# Mutating an antibody Fv against SHC-transforming protein 1-like

A polar protein surface poses a hard chemical problem. Its charges and amides are already well served by water, so a binder must replace the interactions it displaces. The site considered here, on the vertebrate SHC-transforming protein 1-like, consisted mostly of loops and was rich in glutamine and charged residues of both signs. All structures and binding effects described here were computed, and none has been tested experimentally.

Target sequence: MRPFEDALKQQGVSPPLPDRGGGSPTPPGSSSPPPPPATASSSMEEALRRERWYHGKMSRHDAEQLLQEDGDFLVRESMTSRGQYVLTGLQQQHGKHLLLVDPHGVVRTKDRRFDSVSHLIGYHRDNQLPIISAGSELSLKQPVERQT

Starting Fv: VH: EVQLQESGPSLVKPSQTLSLTCSVTGDSVTSGSWSWIRKFPGNKLEYMGYIDKIGSTYYHPSLKSRISITRDTSKNQYYLQLNSVTTEDTATYYCASRKNSVWGAGTTVTVSS VL: DIVLTQSPATLSVTPGDSVSLSCRASQSVYFALHWYQQKSHESPRLLIKYANERLSGIPSRFSGSGSGTDFTLSINSVETEDFGMYFCQQRETRNITFGGGTKLEIK

The two are predicted to dock like this:
Amino acid sequence: MRPFEDALKQQGVSPPLPDRGGGSPTPPGSSSPPPPPATASSSMEEALRRERWYHGKMSRHDAEQLLQEDGDFLVRESMTSRGQYVLTGLQQQHGKHLLLVDPHGVVRTKDRRFDSVSHLIGYHRDNQLPIISAGSELSLKQPVERQT
Amino acid sequence: EVQLQESGPSLVKPSQTLSLTCSVTGDSVTSGSWSWIRKFPGNKLEYMGYIDKIGSTYYHPSLKSRISITRDTSKNQYYLQLNSVTTEDTATYYCASRKNSVWGAGTTVTVSS
Amino acid sequence: DIVLTQSPATLSVTPGDSVSLSCRASQSVYFALHWYQQKSHESPRLLIKYANERLSGIPSRFSGSGSGTDFTLSINSVETEDFGMYFCQQRETRNITFGGGTKLEIK
């Protein structure tokens, strides 16, 4: 079993019981997971506001309008989901949007955890590594700076 | 194939406004981002600014109080306006795509009384 | 502003020589460093984008390398058509800047 892939694909529904009891509903999960720490989200937002490629809250459509060629990228916060940070870039002239924070509040790619969104972006830029996700491969060649 | 051509005066008096036109062919002026760059005597290049696909502009901070970049979609042109010129604005002016893969031929402007 | 320092200011060579042109940035520009050639009475021509990506139609004797703050344009076996000015440019930041240039001239 691959818990990482399960966590990334779908977590909108409670996990089913183990195989032996998988056919019957479990009692309701009366203990909700604790909310993610507010301090980590707040600190990440403060660090991101210092980054030239961070645009704050921005729609998918507006973000795509800022991209000219493959390798252009920016990071934004989802207009509808606080603390959800989205990498927006082009692949073969198509806009791609990658969530950078998993359902457990961890900044990561499929293969690796990062301390922050800034760390994730810097790591990939320093090493000329694309960010690969299902059906997407984004090169981080040219930051699109927020308007002043 | 995208092509760019500058036009405008070759001589401007100090304190006047320098106005240049870039004619774009082979692409729509709204389909790309477009820049102005100048080269001073002595081979120093300066990126002056650009206008993006949605019409937003960026200007070099040293020029911000005097520069304007605009476009006209019906003529497929974009423009440079530089106010209050001095002899230090004497240069060859180029229009170019924002990523500078396509350049115009350049136009030399002398600022002299 | 990110200052780009090109060296040497002038290279005098014989056709057939191989040369390296240096560009140093005052702070990291990652790979957002581009190289241009400008011959007399011509507009600049983009040779190399993103430190090492040669544009279509640029001869294979041109190559770029480096990242961060230190970049090199190499010309393997200079040809007579290669003489002219060479500029580096950074586009990492919105305030785009050029180096002062290296003149490649015949000895």
């Amino acid at each position: 079993m691959r818990p990482f892939e399960d966590a990334l694909k779908q977590q909108g529904v409670s996990p089913p019981l183990p195989d032996r009891g998988g056919g019957s509903p479990t009692p309701p999960g009366s203990s909700s997971p604790p909310p993610p720490p507010a301090t980590a989200s707040s600190s990440m937002e403060e660090a991101l506001r210092r980054e030239r490629w961070y645009h704050g809250k921005m729609s998918r459509h507006d973000a795509e309008q800022l991209l000219q060629e493959d390798g252009d990228f920016l990071v934004r916060e989802s207009m509808t989901s606080r603390g959800q940070y989205v990498l927006t870039g082009l692949q073969q002239q198509h806009g791609k949007h990658l969530l950078l924070v998993d359902p457990h509040g961890v900044v990561r790619t499929k293969d690796r955890r990062f301390d922050s969104v800034s760390h994730l972006i810097g790591y990939h830029r320093d090493n000329q590594l694309p960010i690969i996700s299902a059906g997407s491969e984004l090169s981080l060649k040219q930051p699109v700076e927020r308007q002043t | 194939e995208v092509q760019l051509q500058e036009s405008g005066p070759s001589l401007v008096k100090p304190s006047q406004t320098l106005s240049l036109t870039c004619s774009v062919t082979g692409d729509s002026v709204t389909s790309g981002s477009w820049s102005w760059i100048r080269k001073f005597p002595g081979n120093k290049l300066e990126y002056m600014g650009y206008i993006d696909k949605i019409g937003s502009t960026y200007y070099h901070p040293s020029l911000k109080s005097r520069i304007s970049i605009t476009r006209d979609t019906s003529k497929n042109q974009y423009y440079l306006q530089l106010n209050s010129v001095t002899t230090e604005d004497t240069a060859t002016y180029y229009c170019a795509s924002r990523k500078n893969s396509v350049w115009g031929a350049g136009t030399t402007v002398t600022v002299s009384s | 502003d990110i200052v780009l320092t090109q060296s040497p200011a002038t290279l005098s060579v014989t056709p057939g020589d191989s040369v390296s042109l240096s560009c140093r940035a005052s702070q990291s520009v990652y790979f957002a460093l581009h190289w241009y050639q400008q011959k007399s009475h011509e507009s600049p021509r983009l040779l190399i984008k993103y430190a090492n990506e040669r544009l279509s139609g640029i001869p294979s004797r041109f190559s770029g390398s480096g990242s961060g703050t230190d970049f090199t344009l190499s010309i393997n076996s200079v040809e007579t058509e290669d003489f002219g000015m060479y500029f580096c440019q950074q586009r990492e930041t919105r305030n785009i800047t050029f180096g002062g240039g290296t003149k490649l001239e015949i000895k």

Residues are numbered sequentially along each chain, not by an antibody numbering scheme. Each trial was compared with the parent sequence, meaning the best design up to that point.

## Trial 1: light Tyr50His and Arg94Gln

Light Tyr50His with light Arg94Gln was computed to be strongly unfavorable. In the parent sequence, Tyr50 in CDR-L2 hydrogen-bonded to target Glu69 and packed against target Lys141 and Gln142. Arg94 in CDR-L3 formed a salt bridge with target Glu145 and hydrogen bonds to the backbone of Glu145 and Arg146.

The variant could not be placed reliably on the target, so its contacts were unknown. Histidine is smaller than tyrosine, and glutamine lacks arginine's charge. Either change could have been costly, and neither was kept.

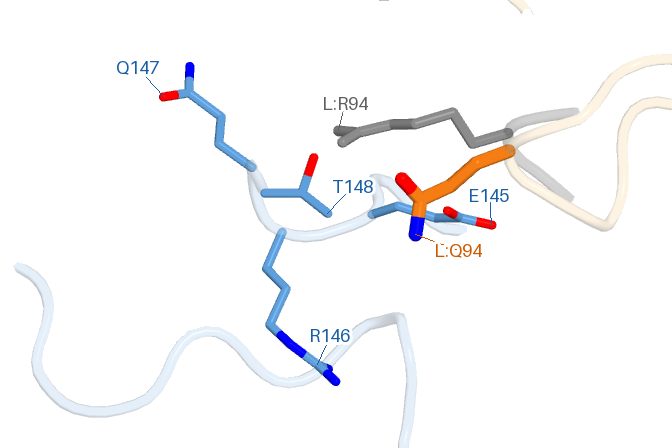
Light Arg94Gln is overlaid on the parent pose near target Glu145, Arg146, Gln147 and Thr148, with the old side chain gray, the new one orange and target residues blue. These views use one predicted model apiece and draw its polar contacts as dashes; the discussion ignores those that don't recur across predictions.

## Trial 2: heavy Ile54Leu

Heavy Ile54Leu left computed binding essentially unchanged. Ile54 in CDR-H2 only grazed target Gln65, whereas leucine packed against it. These isomers are similarly hydrophobic, and the closer contact apparently added little. The parent sequence kept isoleucine.

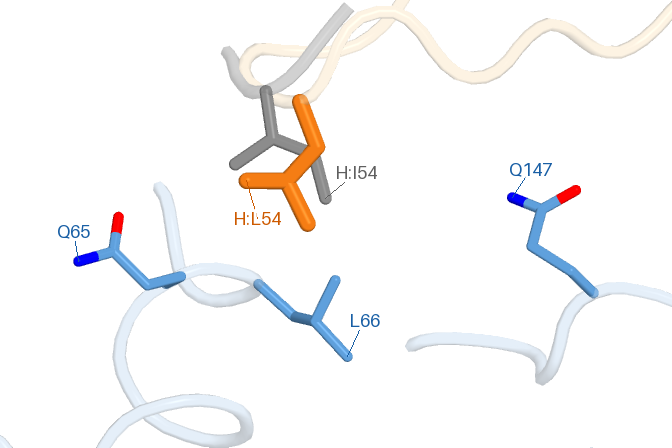
Heavy Ile54Leu is shown with target Gln65, Leu66 and Gln147.

## Trial 3: heavy Ser56Thr and light Tyr50Leu

Computed binding went down sharply with heavy Ser56Thr and light Tyr50Leu. Ser56 in CDR-H2 had hydrogen-bonded to target Gln147, and threonine retained a hydroxyl while adding a methyl group. Leucine removed both the ring and the hydroxyl with which Tyr50 met target Glu69, Lys141 and Gln142.

The light-chain mutation was chemically more drastic, but no dependable pose emerged and the two effects could not be separated. Both mutations were dropped.

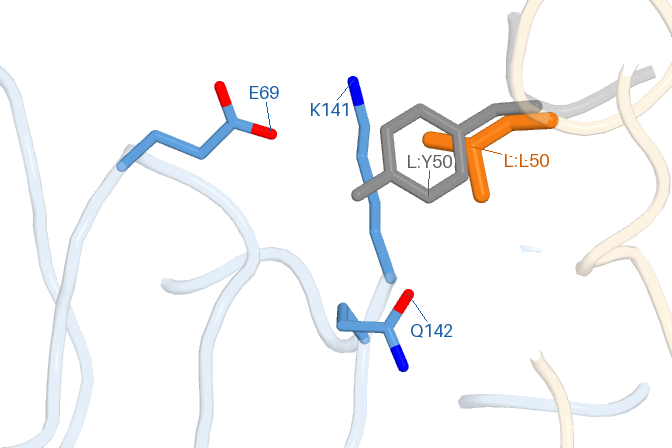
Light Tyr50Leu is overlaid on the parent pose beside target Glu69, Lys141 and Gln142.

## Trial 4: heavy Ser33Glu and Ser56Arg

Pairing heavy Ser33Glu with heavy Ser56Arg was computed to be highly unfavorable. Ser33 in CDR-H1 had lain in marginal contact with target Gln68, while Ser56 bonded to target Gln147. Both small, neutral side chains became long, charged ones, which need room and either water or a partner. Crowding or poorly compensated charge was a possible cause, though the binding geometry remained unresolved. The parent sequence stood.

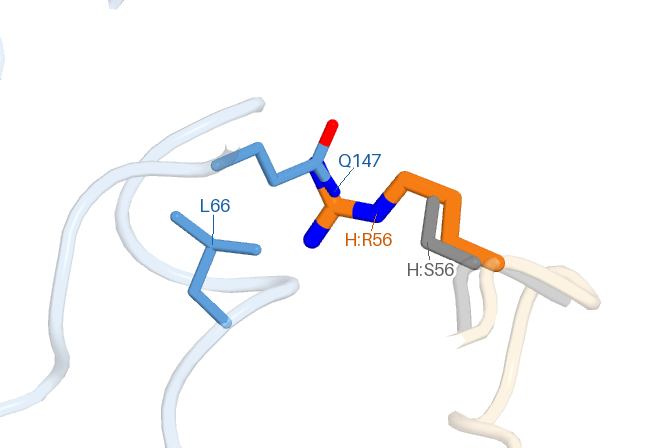
Heavy Ser56Arg is superimposed on the parent pose near target Leu66 and Gln147.

## Trial 5: heavy Lys53Tyr and light Glu92Trp

With heavy Lys53Tyr and light Glu92Trp, computed binding fell steeply. Lys53 in CDR-H2 had hydrogen-bonded to the backbone of target Leu67. Glu92 in CDR-L3 had formed salt bridges with target Arg52 and Arg125, packed on Arg52 and Pro143, and bonded to Arg52 through its own backbone.

The variant had no trustworthy pose. Tryptophan could not supply a negative charge for the arginines, but the loss of the flexible lysine may also have mattered. Neither mutation was retained.

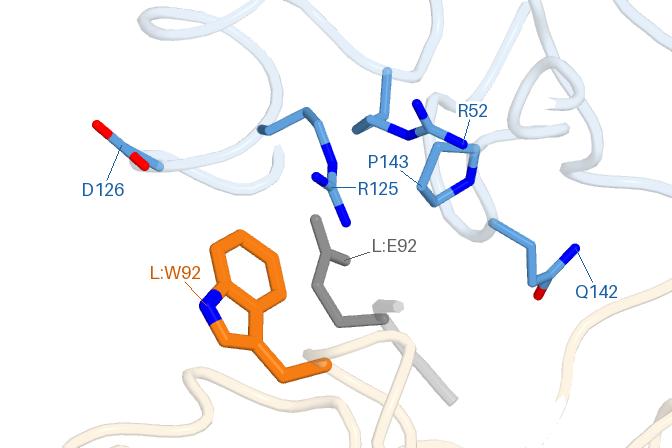
Light Glu92Trp is shown with target Arg52, Arg125, Asp126, Gln142 and Pro143.

## Trial 6: heavy Ser56Tyr and Arg98Met

Heavy Ser56Tyr and Arg98Met together sent computed binding far down. Arg98 in CDR-H3 had hydrogen-bonded to target Gln68, a role that methionine's largely nonpolar side chain could hardly fill. Tyrosine at position 56 put its hydroxyl much farther out than the serine hydroxyl that met target Gln147.

No reliable complex was obtained, and the pair was discarded. Ser56 had been changed only alongside other residues, so its own importance stayed uncertain.

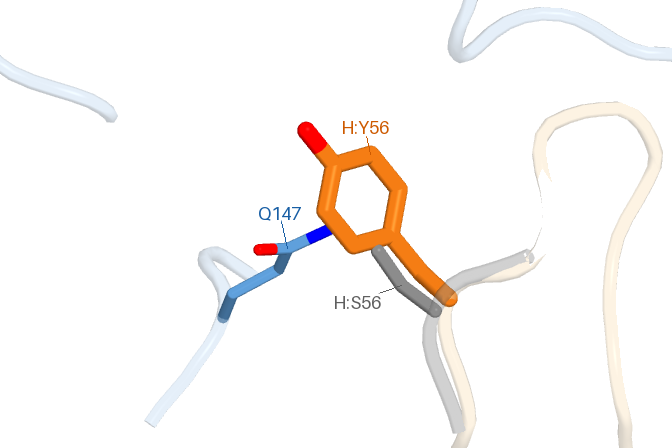
Heavy Ser56Tyr is overlaid on the parent pose next to target Gln147.

## Trial 7: light Asn52His and Glu53Arg

The combination of light Asn52His and Glu53Arg was computed to be very unfavorable. In CDR-L2, Asn52 had just brushed target Gln128, and Glu53 had formed a salt bridge with target Lys141. Reversing that charge would have set arginine against lysine in the parent pose. Repulsion was a plausible explanation, although the variant's placement was uncertain and the histidine could have contributed. Both were left behind.

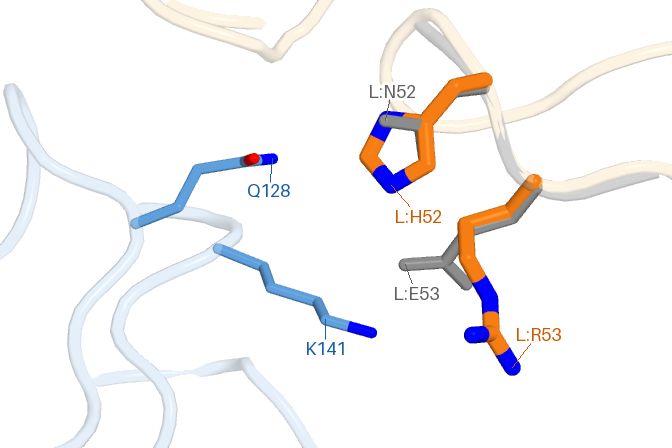
Light Glu53Arg and Asn52His are laid over the parent pose with target Gln128 and Lys141.

## Trial 8: light Glu92Tyr

On its own, light Glu92Tyr drove computed binding sharply down and was not kept. Tyrosine removed the carboxylate that had paired with target Arg52 and Arg125, and no credible pose remained. Aromatic rings can interact well with arginine, but this result, consistent with the tryptophan trial, suggested that the position needed negative charge, less bulk, or both.

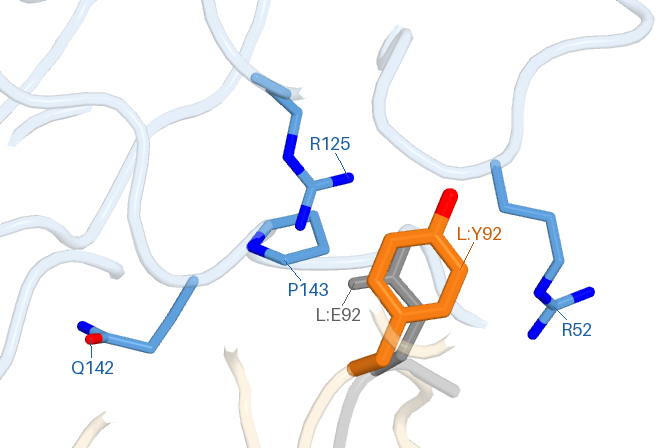
Light Glu92Tyr is shown among target Arg52, Arg125, Gln142 and Pro143.

## Trial 9: heavy Asp52Ile and light Tyr30Lys

Heavy Asp52Ile with light Tyr30Lys was computed to be favorable. Asp52 in CDR-H2 had made no persistent target contact, while isoleucine lightly touched target Leu66 and Gln68. Tyr30 in CDR-L1 had packed against target Arg125 and Asp126. Lysine kept the packing on Arg125 and formed a salt bridge with Asp126.

Elsewhere, light Asn52 gained a hydrogen bond to target Gln128. The hydrogen bonds from heavy Lys53 to target Leu67 and from light Tyr50 to target Glu69 disappeared, as did the packing of light Glu92 on target Arg52. The gain may have come from the new ion pair or from removing an acid that had no target partner. Both mutations entered the parent sequence.

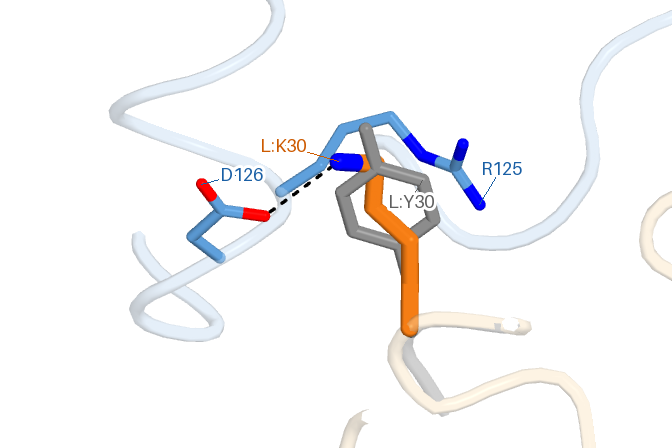
Light Tyr30Lys is shown beside target Arg125 and Asp126.

## Trial 10: heavy Ser33Ala and light Lys30Tyr

Computed binding went up with heavy Ser33Ala and the reversion light Lys30Tyr. Ser33 had by then formed a hydrogen bond to target Gln68, and alanine packed against that residue instead. Tyr30 gave up the lysine's salt bridge and again lay against target Arg125 and Asp126.

The charge pairing also rearranged. Heavy Arg98 and light Arg91 gained salt bridges to target Glu69, while heavy Lys99 lost its bridges to target Glu69 and Asp72. Light Arg91 also lost its backbone hydrogen bond to target Gln142. Neither mutation could be credited alone, but the ion pair at light position 30 was evidently dispensable. Both were carried forward.

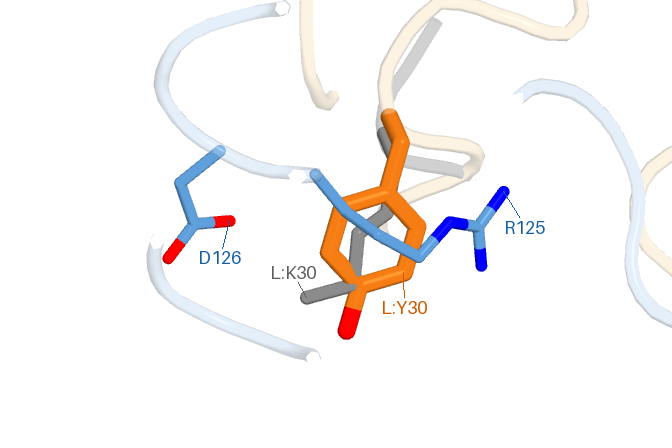
Light Lys30Tyr is shown with target Arg125 and Asp126.

## Trial 11: light Arg91His

Light Arg91His was computed to be strongly unfavorable. Arg91 in CDR-L3 had been paired with target Glu69. Histidine is shorter and mostly uncharged at neutral pH, so it probably could not sustain that salt bridge. The variant's position on the target was unresolved, and arginine stayed.

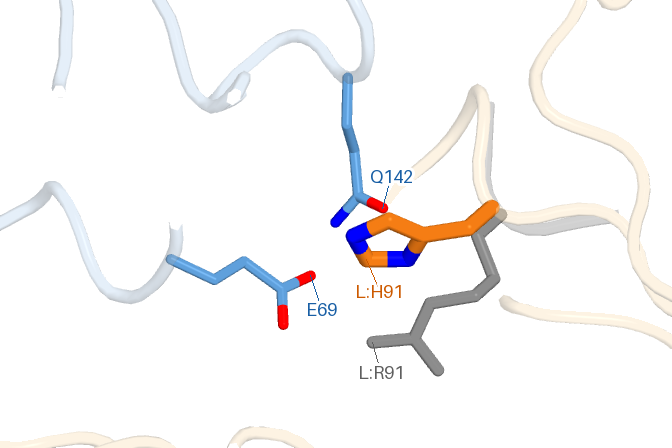
Light Arg91His is overlaid on the parent pose near target Glu69 and Gln142.

## Trial 12: heavy Ser101Gly

Heavy Ser101Gly raised computed binding. Neither serine nor glycine at this CDR-H3 position held a lasting contact with the target, so the contacts did not explain the result. Glycine allows more backbone conformations and might have eased the loop bearing heavy Arg98 and Lys99. It joined the parent sequence.

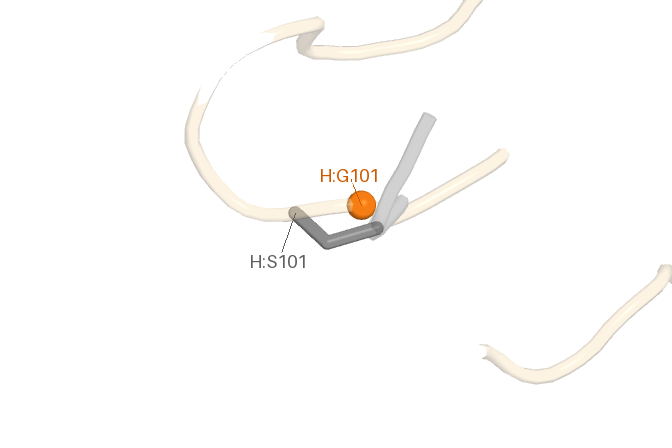
Heavy Ser101Gly is shown with no target residue near enough to be drawn.

## Trial 13: light Tyr50Ile

A large drop in computed binding followed light Tyr50Ile. In this parent sequence, Tyr50 packed on target Lys141 and Gln142 and hydrogen-bonded to Gln142. Isoleucine kept only the Lys141 contact, and the pose shifted. Heavy Lys99 lost its packing on target Glu69, light Asn52 its hydrogen bond to target Gln128, and light Arg94 its bond to the target Glu145 backbone.

Tyrosine's size and hydroxyl thus appeared to help position the whole Fv, an inference consistent with the histidine and leucine variants. Tyr50 was retained.

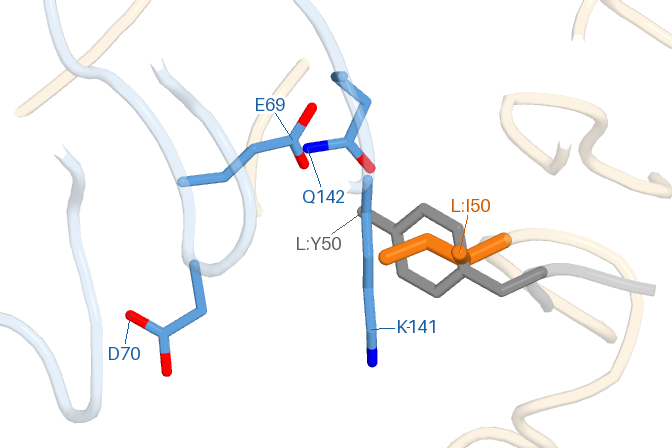
Light Tyr50Ile is shown with target Glu69, Asp70, Lys141 and Gln142.

## Trial 14: heavy Ser31Pro and light Arg94Ser

Heavy Ser31Pro with light Arg94Ser was computed to be highly unfavorable. Proline lost the faint contact that Ser31 in CDR-H1 had made with target Gln68. Ser94 hydrogen-bonded to target Glu145 through its backbone and side chain, but lacked arginine's packing there and its bonds to the backbone of Glu145 and Arg146.

Heavy Ala33 and Lys53 also stopped packing on target Gln68, and Lys53 lost its since-restored bond to target Leu67. Proline may have distorted CDR-H1, or serine may have been too short at position 94. Neither mutation was adopted.

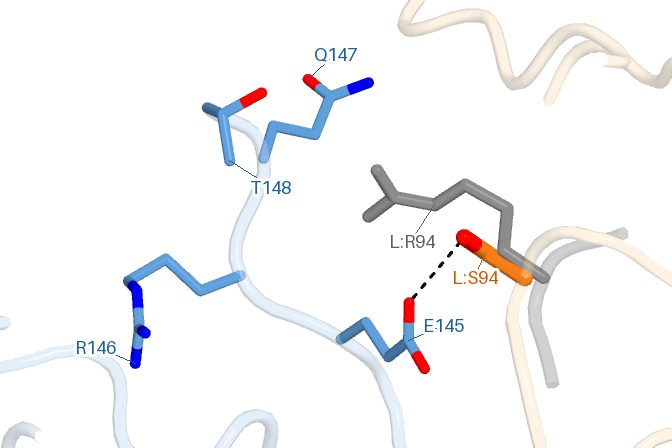
Light Arg94Ser is shown beside target Glu145, Arg146, Gln147 and Thr148.

## The resulting design and what the site favored

The best design came from trial 12 and differed from the start by heavy Ser33Ala, Asp52Ile and Ser101Gly. Its computed binding was far better than that of the starting Fv, and its interface was predicted with confidence.

Final Fv: VH: EVQLQESGPSLVKPSQTLSLTCSVTGDSVTSGAWSWIRKFPGNKLEYMGYIIKIGSTYYHPSLKSRISITRDTSKNQYYLQLNSVTTEDTATYYCASRKNGVWGAGTTVTVSS VL: DIVLTQSPATLSVTPGDSVSLSCRASQSVYFALHWYQQKSHESPRLLIKYANERLSGIPSRFSGSGSGTDFTLSINSVETEDFGMYFCQQRETRNITFGGGTKLEIK

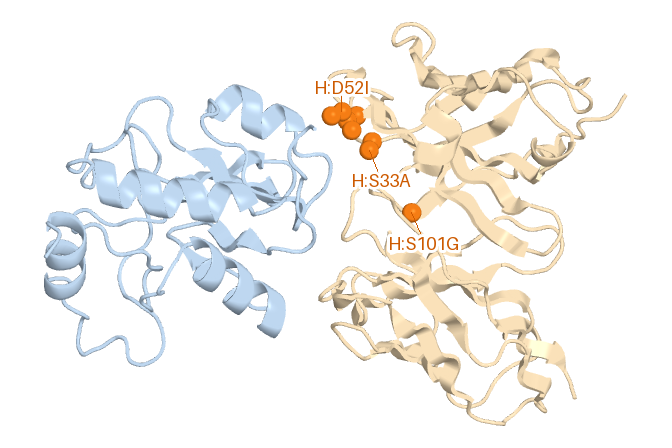
The final complex is shown with the target pale blue, the binder pale orange and the side chains that differ from the start as orange spheres.

The predictions favored complementary charges on the light chain, with Glu92 facing target Arg52 and Arg125, and Arg91 facing target Glu69. They also favored Tyr50 against target Lys141 and Gln142. Single mutations supported each of these choices. With evidence only from paired mutations, they favored keeping light Glu53 opposite target Lys141, the long Arg94 along target Glu145 and Arg146, and heavy Arg98 at target Glu69.

Around target Gln68, the favored design had nonpolar heavy Ala33 and Ile52 alongside Lys53, with Gly101 away from the contact surface. Heavy position 54 accepted isoleucine or leucine, and light position 30 appeared to accommodate tyrosine or lysine. The predictions argued against aromatics at light 92, histidine at light 91 and smaller side chains at light 50 and, less certainly, against reversing the charge at light 53 or shortening light 94.